# Mutating a minibinder against a PPM-type phosphatase

The target is a PPM-type phosphatase domain-containing protein from Peptostreptococcaceae.

Target sequence: MIYFSLTDIGQRHEKNEDSFFANIKEYNNVPVGLFIIADGLGGYNYGEYASAKCVEVVKDIIDEHMYNMNFDNLEDDYVKSVICNSIKIANDVIFENPNKTLMGTTLVCALIINEKLYVANVGDSRTYMMSENNLVQITKDNSYVQHLLDEGFIDEKEARTHKDRNKITRAVGFEEQVQVDFYVREVQKDDRILLCSDGLTTMVEDEVIKNILKTSEPKDICEELVKLANDNGGRDNITVISIII

Starting binder sequence: HELERVLKKVEKMNLKEAVEYLTEFLAGVEEDNGLTDDEIMLNYFLGTKIFNVLYGLYKAVSEEEKKKYKAKVKDIIENIDRYFMKTDEDRQ

Every structure and every change in binding described here is a computed prediction, with no measurement behind it.

## Lys70Glu

Problem: Lys70, in helix 4 of the binder, rests against the target's Phe153. What happens when glutamate reverses its charge?

Solution: The mutation is predicted to be deleterious, so the starting design remains the parent, the best design so far. The mutant cannot be placed reliably on the target, possibly because the target's nearby Glu151 repels the new carboxylate.

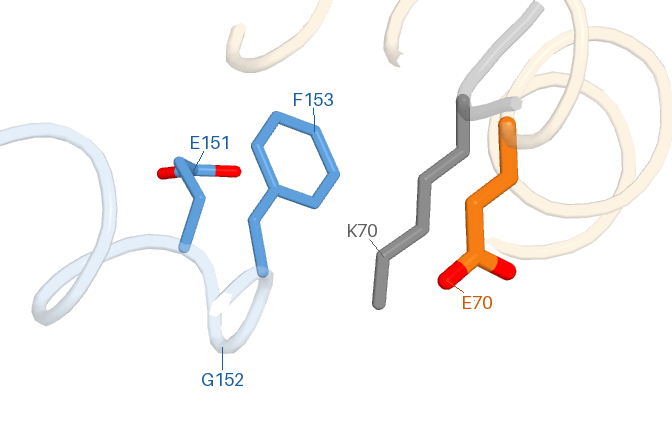
Lys70Glu beside target Glu151, Gly152 and Phe153, with the old side chain gray, the new one orange and target residues blue. These views use one predicted model apiece and draw its polar contacts as dashes; the discussion ignores those that don't recur across predictions.

## Lys59Tyr

Problem: Lys59, in binder helix 3, only grazes the target's Glu151. How does tyrosine fare here?

Solution: It is predicted to be strongly deleterious, and no dependable binding geometry emerges. So faint a contact does not explain the loss, though longer-range attraction to Glu151 may matter.

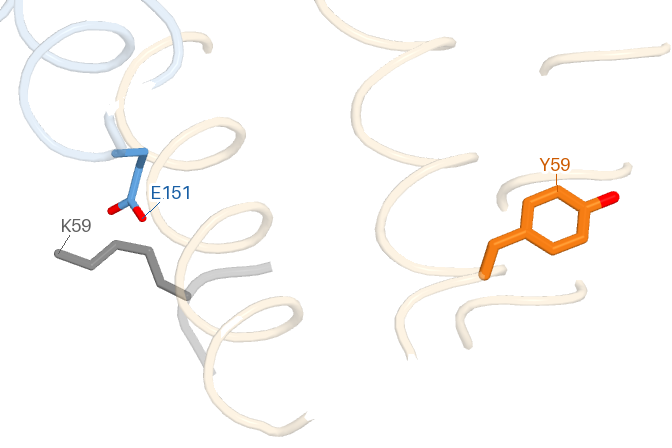
Lys59Tyr overlaid on the parent's pose, near target Glu151.

## Phe51Ser

Problem: The binder's Phe51, in helix 3, nestles among target Tyr144, His147 and Thr169. What follows from changing it to serine?

Solution: The predicted effect is strongly deleterious, and the mutant's placement is uncertain. A small polar side chain probably cannot cover the surface that the ring buries.

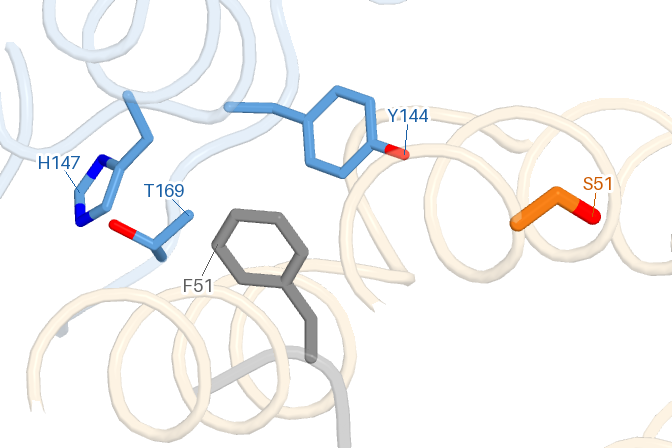
Phe51Ser overlaid on the parent's pose, with target Tyr144, His147 and Thr169.

## Lys70His

Problem: What if the binder's Lys70, lying against target Phe153, becomes histidine?

Solution: This is predicted to be roughly neutral, and the parent is kept. Histidine still meets Phe153, although binder Met41 loses touch with target Gly42. A full positive charge appears unnecessary at position 70.

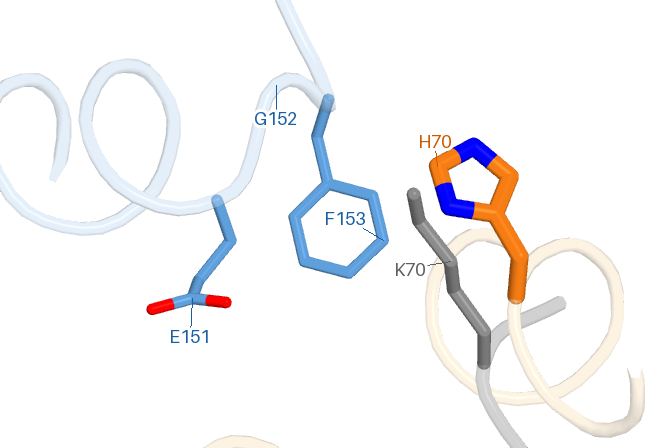
Lys70His beside target Glu151, Gly152 and Phe153.

## Lys74Arg

Problem: Lys74, in binder helix 4, leans on target Phe153 and hydrogen-bonds to its backbone. What does arginine do?

Solution: The swap is predicted to be about neutral. Arginine keeps the hydrogen bond but not the packing, and binder Leu42 parts from target Leu102. One long, basic side chain seems to serve much like the other.

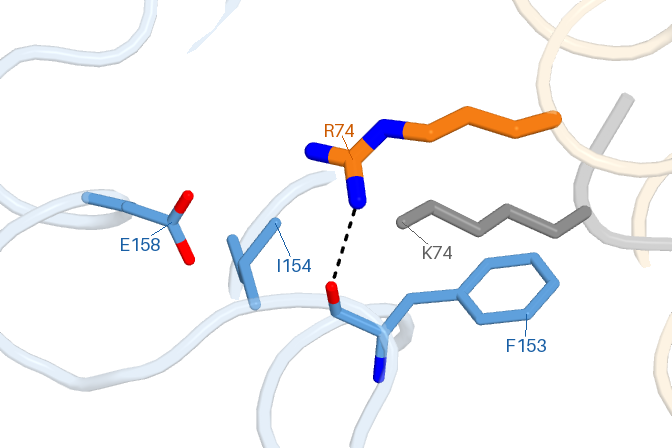
Lys74Arg with target Phe153, Ile154 and Glu158.

## Lys49Glu

Problem: Lys49, in binder helix 3, lies alongside target Glu175. What is the effect of glutamate in its place?

Solution: This mutation is predicted to be strongly deleterious, leaving no trustworthy model of the complex. The likely cause is that two neighbouring negative charges replace a complementary pair.

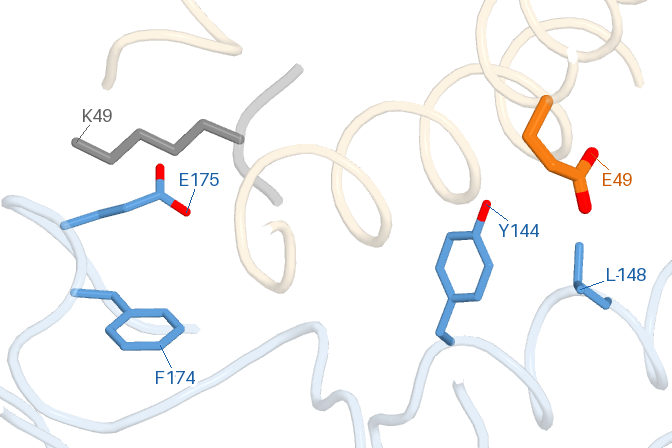
Lys49Glu overlaid on the parent's pose, with target residues including Phe174 and Glu175.

## Phe51Thr

Problem: How does threonine compare with the binder's Phe51, which contacts target Tyr144, His147 and Thr169?

Solution: Threonine is predicted to be strongly deleterious, with no reliable bound arrangement. It has one more methyl group than serine, but is presumably still too small and polar.

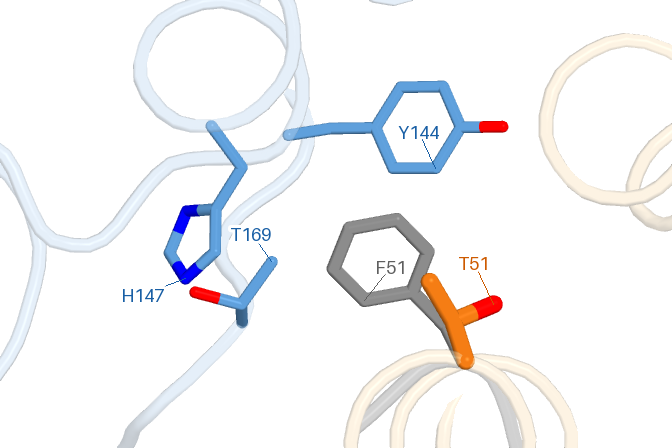
Phe51Thr overlaid on the parent's pose, with target Tyr144, His147 and Thr169.

## Lys70Gln

Problem: Glutamine replaces the binder's Lys70, which touches target Phe153. Does the prediction shift?

Solution: Hardly: the mutation is predicted to be neutral, and the Phe153 contact survives. With lysine, histidine and glutamine all tolerated, glutamate's penalty probably comes from its charge.

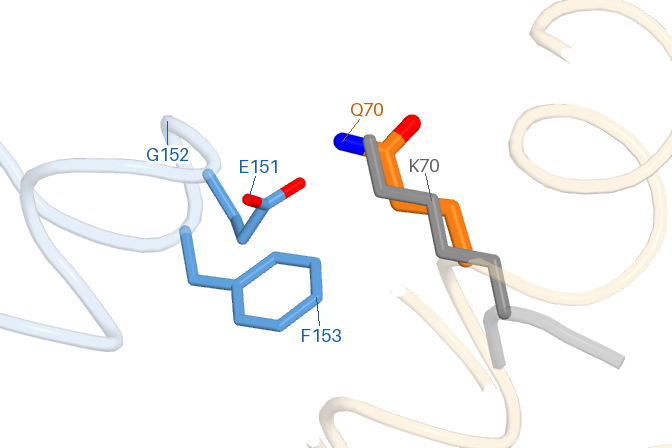
Lys70Gln beside target Glu151, Gly152 and Phe153.

## Asp81Ala

Problem: Asp81, in binder helix 4, contacts target Tyr144, forms a salt bridge with target Lys167 and sits close to the like-charged target Asp164. What comes of substituting alanine?

Solution: Alanine is predicted to be strongly beneficial, and this mutant becomes the parent. Ala81 still touches Tyr144, and its backbone hydrogen-bonds to Lys167. Binder Tyr44 and Ile77 also gain contacts with target Phe174 and Phe153, respectively. Relief from the repulsion with Asp164 plausibly outweighs the lost salt bridge.

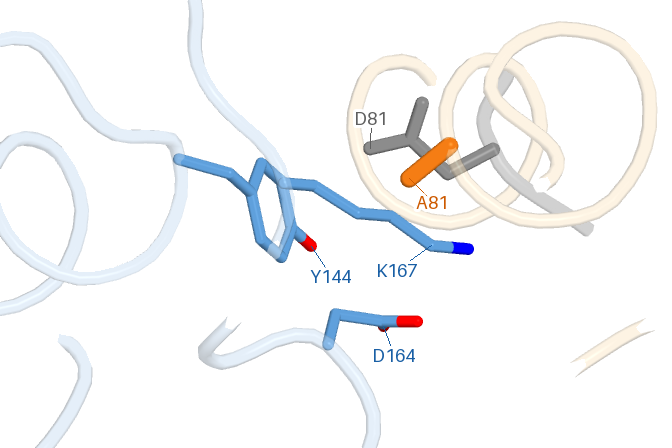
Asp81Ala with target Tyr144, Asp164 and Lys167.

## Asp88Pro

Problem: Asp88, in a binder loop, just brushes target His13. What does proline change?

Solution: The net effect is predicted to be about neutral. Pro88 meets target Gly43, and binder Lys49 gains a salt bridge with target Glu175. However, binder Glu89 approaches the like-charged target Glu17, and binder Ala81 loses its hydrogen bond to target Lys167. The gains and losses may cancel.

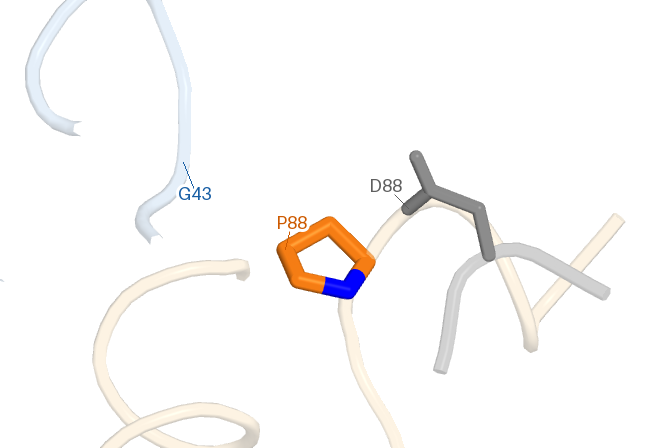
Asp88Pro near target Gly43, with the parent overlaid on the mutant's pose.

## Phe45Tyr

Problem: Phe45, in binder helix 3, covers target Leu102, Met103 and Phe174. How is tyrosine's extra hydroxyl received?

Solution: It is predicted to be essentially neutral. Tyr45 trades Met103 for target Glu175, which also forms a salt bridge with binder Lys49, while binder Leu42 loses Leu102. The similar ring seems merely to redistribute contacts.

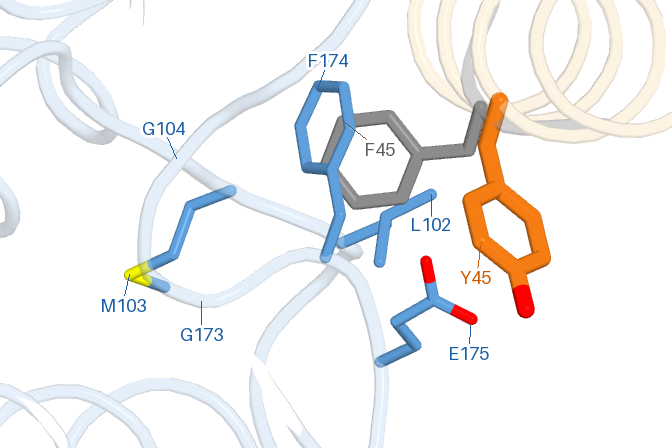
Phe45Tyr with target residues including Leu102, Met103, Phe174 and Glu175.

## Phe45Val

Problem: What if valine takes the place of binder Phe45 against target Leu102, Met103 and Phe174?

Solution: The mutation is predicted to be beneficial and joins Asp81Ala in the parent. Val45 retains Leu102 and Phe174, while binder Met41 leaves target Gly42 and picks up Met103. A compact hydrophobic residue may let its neighbours fit this patch better than either ring does.

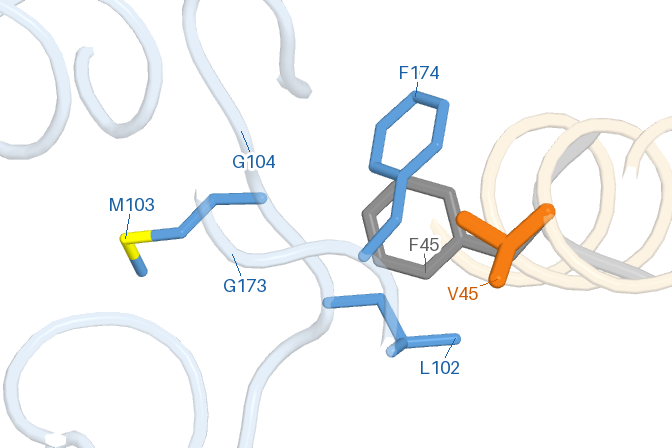
Phe45Val with target residues including Leu102, Met103 and Phe174.

## Tyr44Ile

Problem: Tyr44, in binder helix 3, contacts target Ile168 and Phe174 and hydrogen-bonds to the Ile168 backbone. How does isoleucine perform?

Solution: Isoleucine is predicted to be deleterious. Only the Phe174 contact remains, probably because the shorter side chain lacks both the reach and the hydroxyl to engage Ile168.

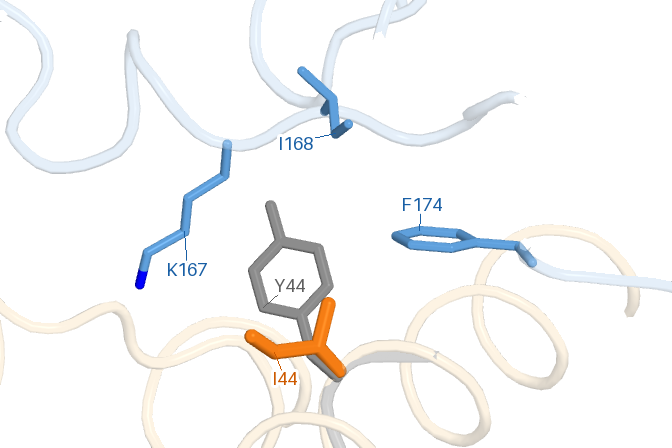
Tyr44Ile with target Lys167, Ile168 and Phe174.

## Phe51Val

Problem: The binder's Phe51, set against target Tyr144, His147 and Thr169, becomes valine. What is the result?

Solution: The change is predicted to be deleterious. Val51 scarcely reaches His147, and binder Ile77 loses target Leu148 and Phe153. New hydrogen bonds elsewhere do not compensate. Together with serine and threonine, this suggests that the site needs a large, probably aromatic side chain.

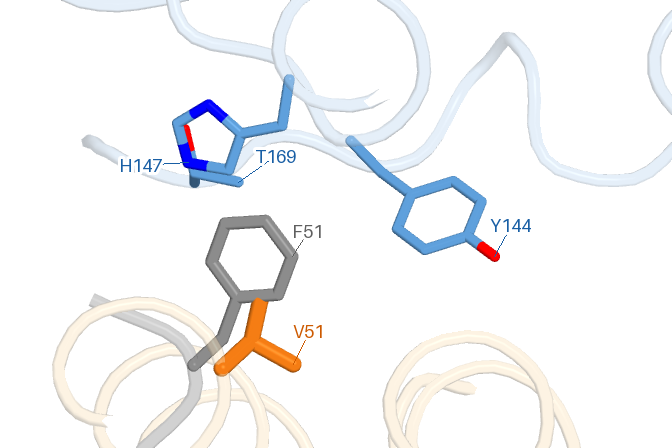
Phe51Val with target Tyr144, His147 and Thr169.

## Lys74Thr

Problem: In the current parent, binder Lys74 rests on target Phe153. What happens with threonine?

Solution: A roughly neutral outcome is predicted, although Thr74 only skims Phe153. That contact apparently contributes little from this position.

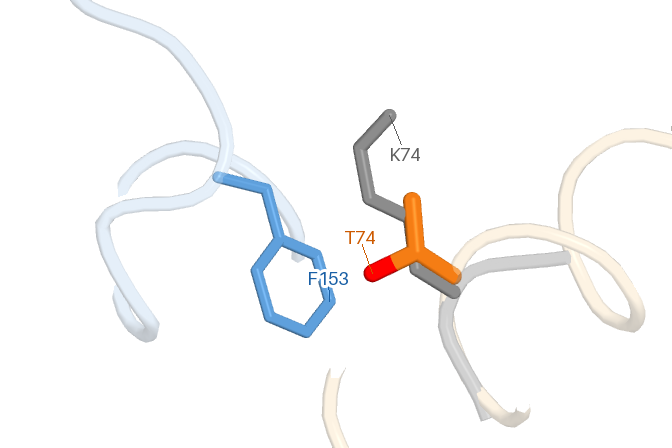
Lys74Thr beside target Phe153.

## Ile77Phe

Problem: Ile77, in binder helix 4, touches target Tyr144, Leu148 and Phe153. What does phenylalanine do there?

Solution: It is predicted to be strongly beneficial and is carried into the parent. Phe77 keeps these partners and adds a hydrogen bond from its backbone to Tyr144. Nearby, binder Lys59 meets target Glu151, binder Val73 meets Phe153, and binder Lys70 hydrogen-bonds to the backbone of target Gly152. The ring likely fills this aromatic, hydrophobic site more fully and helps seat the helices.

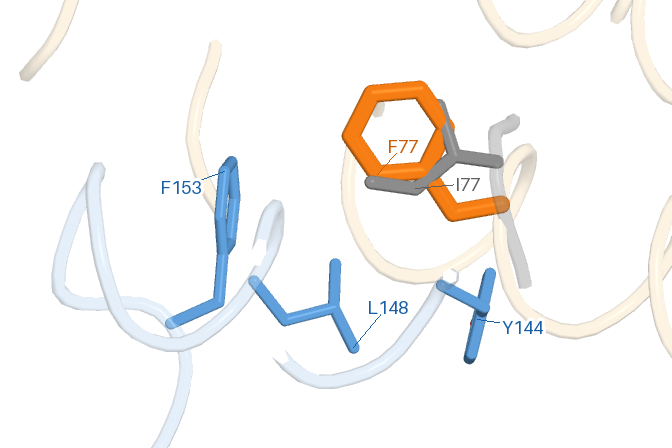
Ile77Phe with target Tyr144, Leu148 and Phe153.

## Met41Phe

Problem: Met41, in binder helix 3, lies among target Leu41, Leu102, Met103 and Phe174. How does phenylalanine compare?

Solution: The substitution is predicted to be about neutral, so methionine stays. The ring keeps the same partners and adds target Gly42, suggesting that methionine already covers the useful hydrophobic surface.

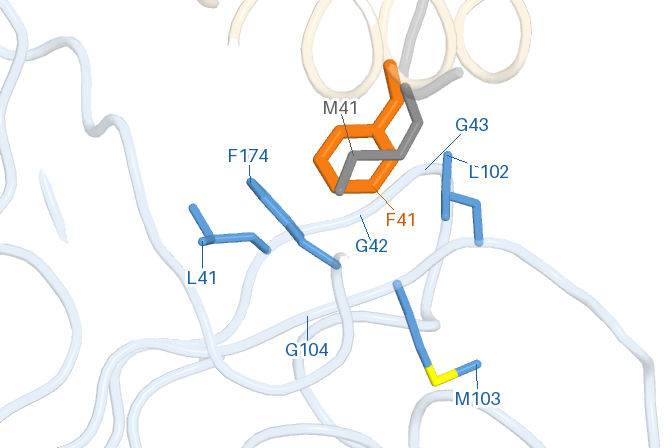
Met41Phe with target residues including Leu41, Gly42, Leu102, Met103 and Phe174.

## Val73Ala

Problem: Val73, in binder helix 4, contacts target Phe153. What follows from trimming it to alanine?

Solution: Trimming is predicted to be close to neutral, and the parent stands. Alanine still reaches Phe153, so valine's extra bulk seems dispensable.

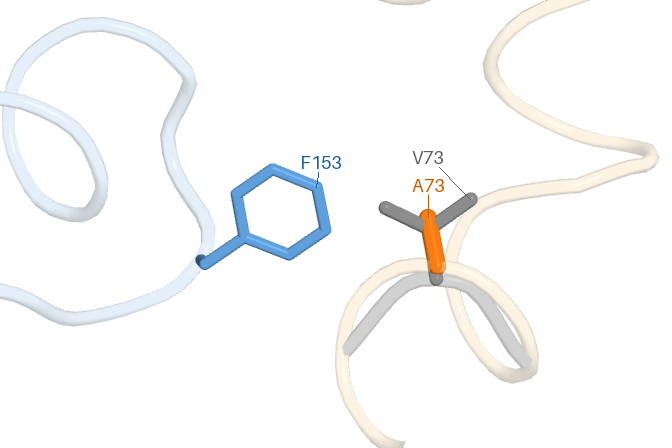
Val73Ala beside target Phe153.

## Asp81Ala, Phe45Val and Ile77Phe together

The best design overall carries these three mutations. It is predicted to bind far better than the starting design, and its interface is modelled with confidence.

Final binder sequence: HELERVLKKVEKMNLKEAVEYLTEFLAGVEEDNGLTDDEIMLNYVLGTKIFNVLYGLYKAVSEEEKKKYKAKVKDIFENIARYFMKTDEDRQ

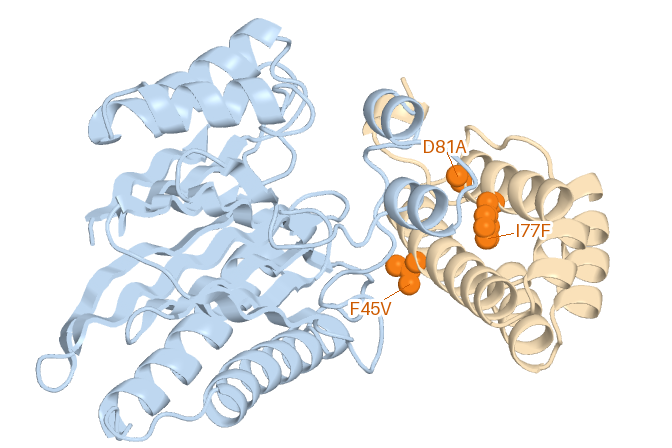
The whole final complex, with the target pale blue, the binder pale orange and the side chains from Phe45Val, Ile77Phe and Asp81Ala as orange spheres.

The predictions favor an interface carried by binder helices 3 and 4, with phenylalanines at positions 51 and 77 against the target surface around Tyr144. They also favor tyrosine at binder position 44 to reach the target's Ile168 backbone, compact valine at 45 against target Leu102 and Phe174, and small, uncharged alanine at 81. Lysine is preferred at binder positions 49 and 59, though each is compared with only one alternative. Positions 41, 73, 74 and 88 tolerate the replacements tried.

The predictions disfavor small residues at binder position 51, isoleucine at 44 and tyrosine at 59. They also argue against acidic side chains at binder positions 49, 70 and 81, which lie near the target's own Glu175, Glu151 and Asp164.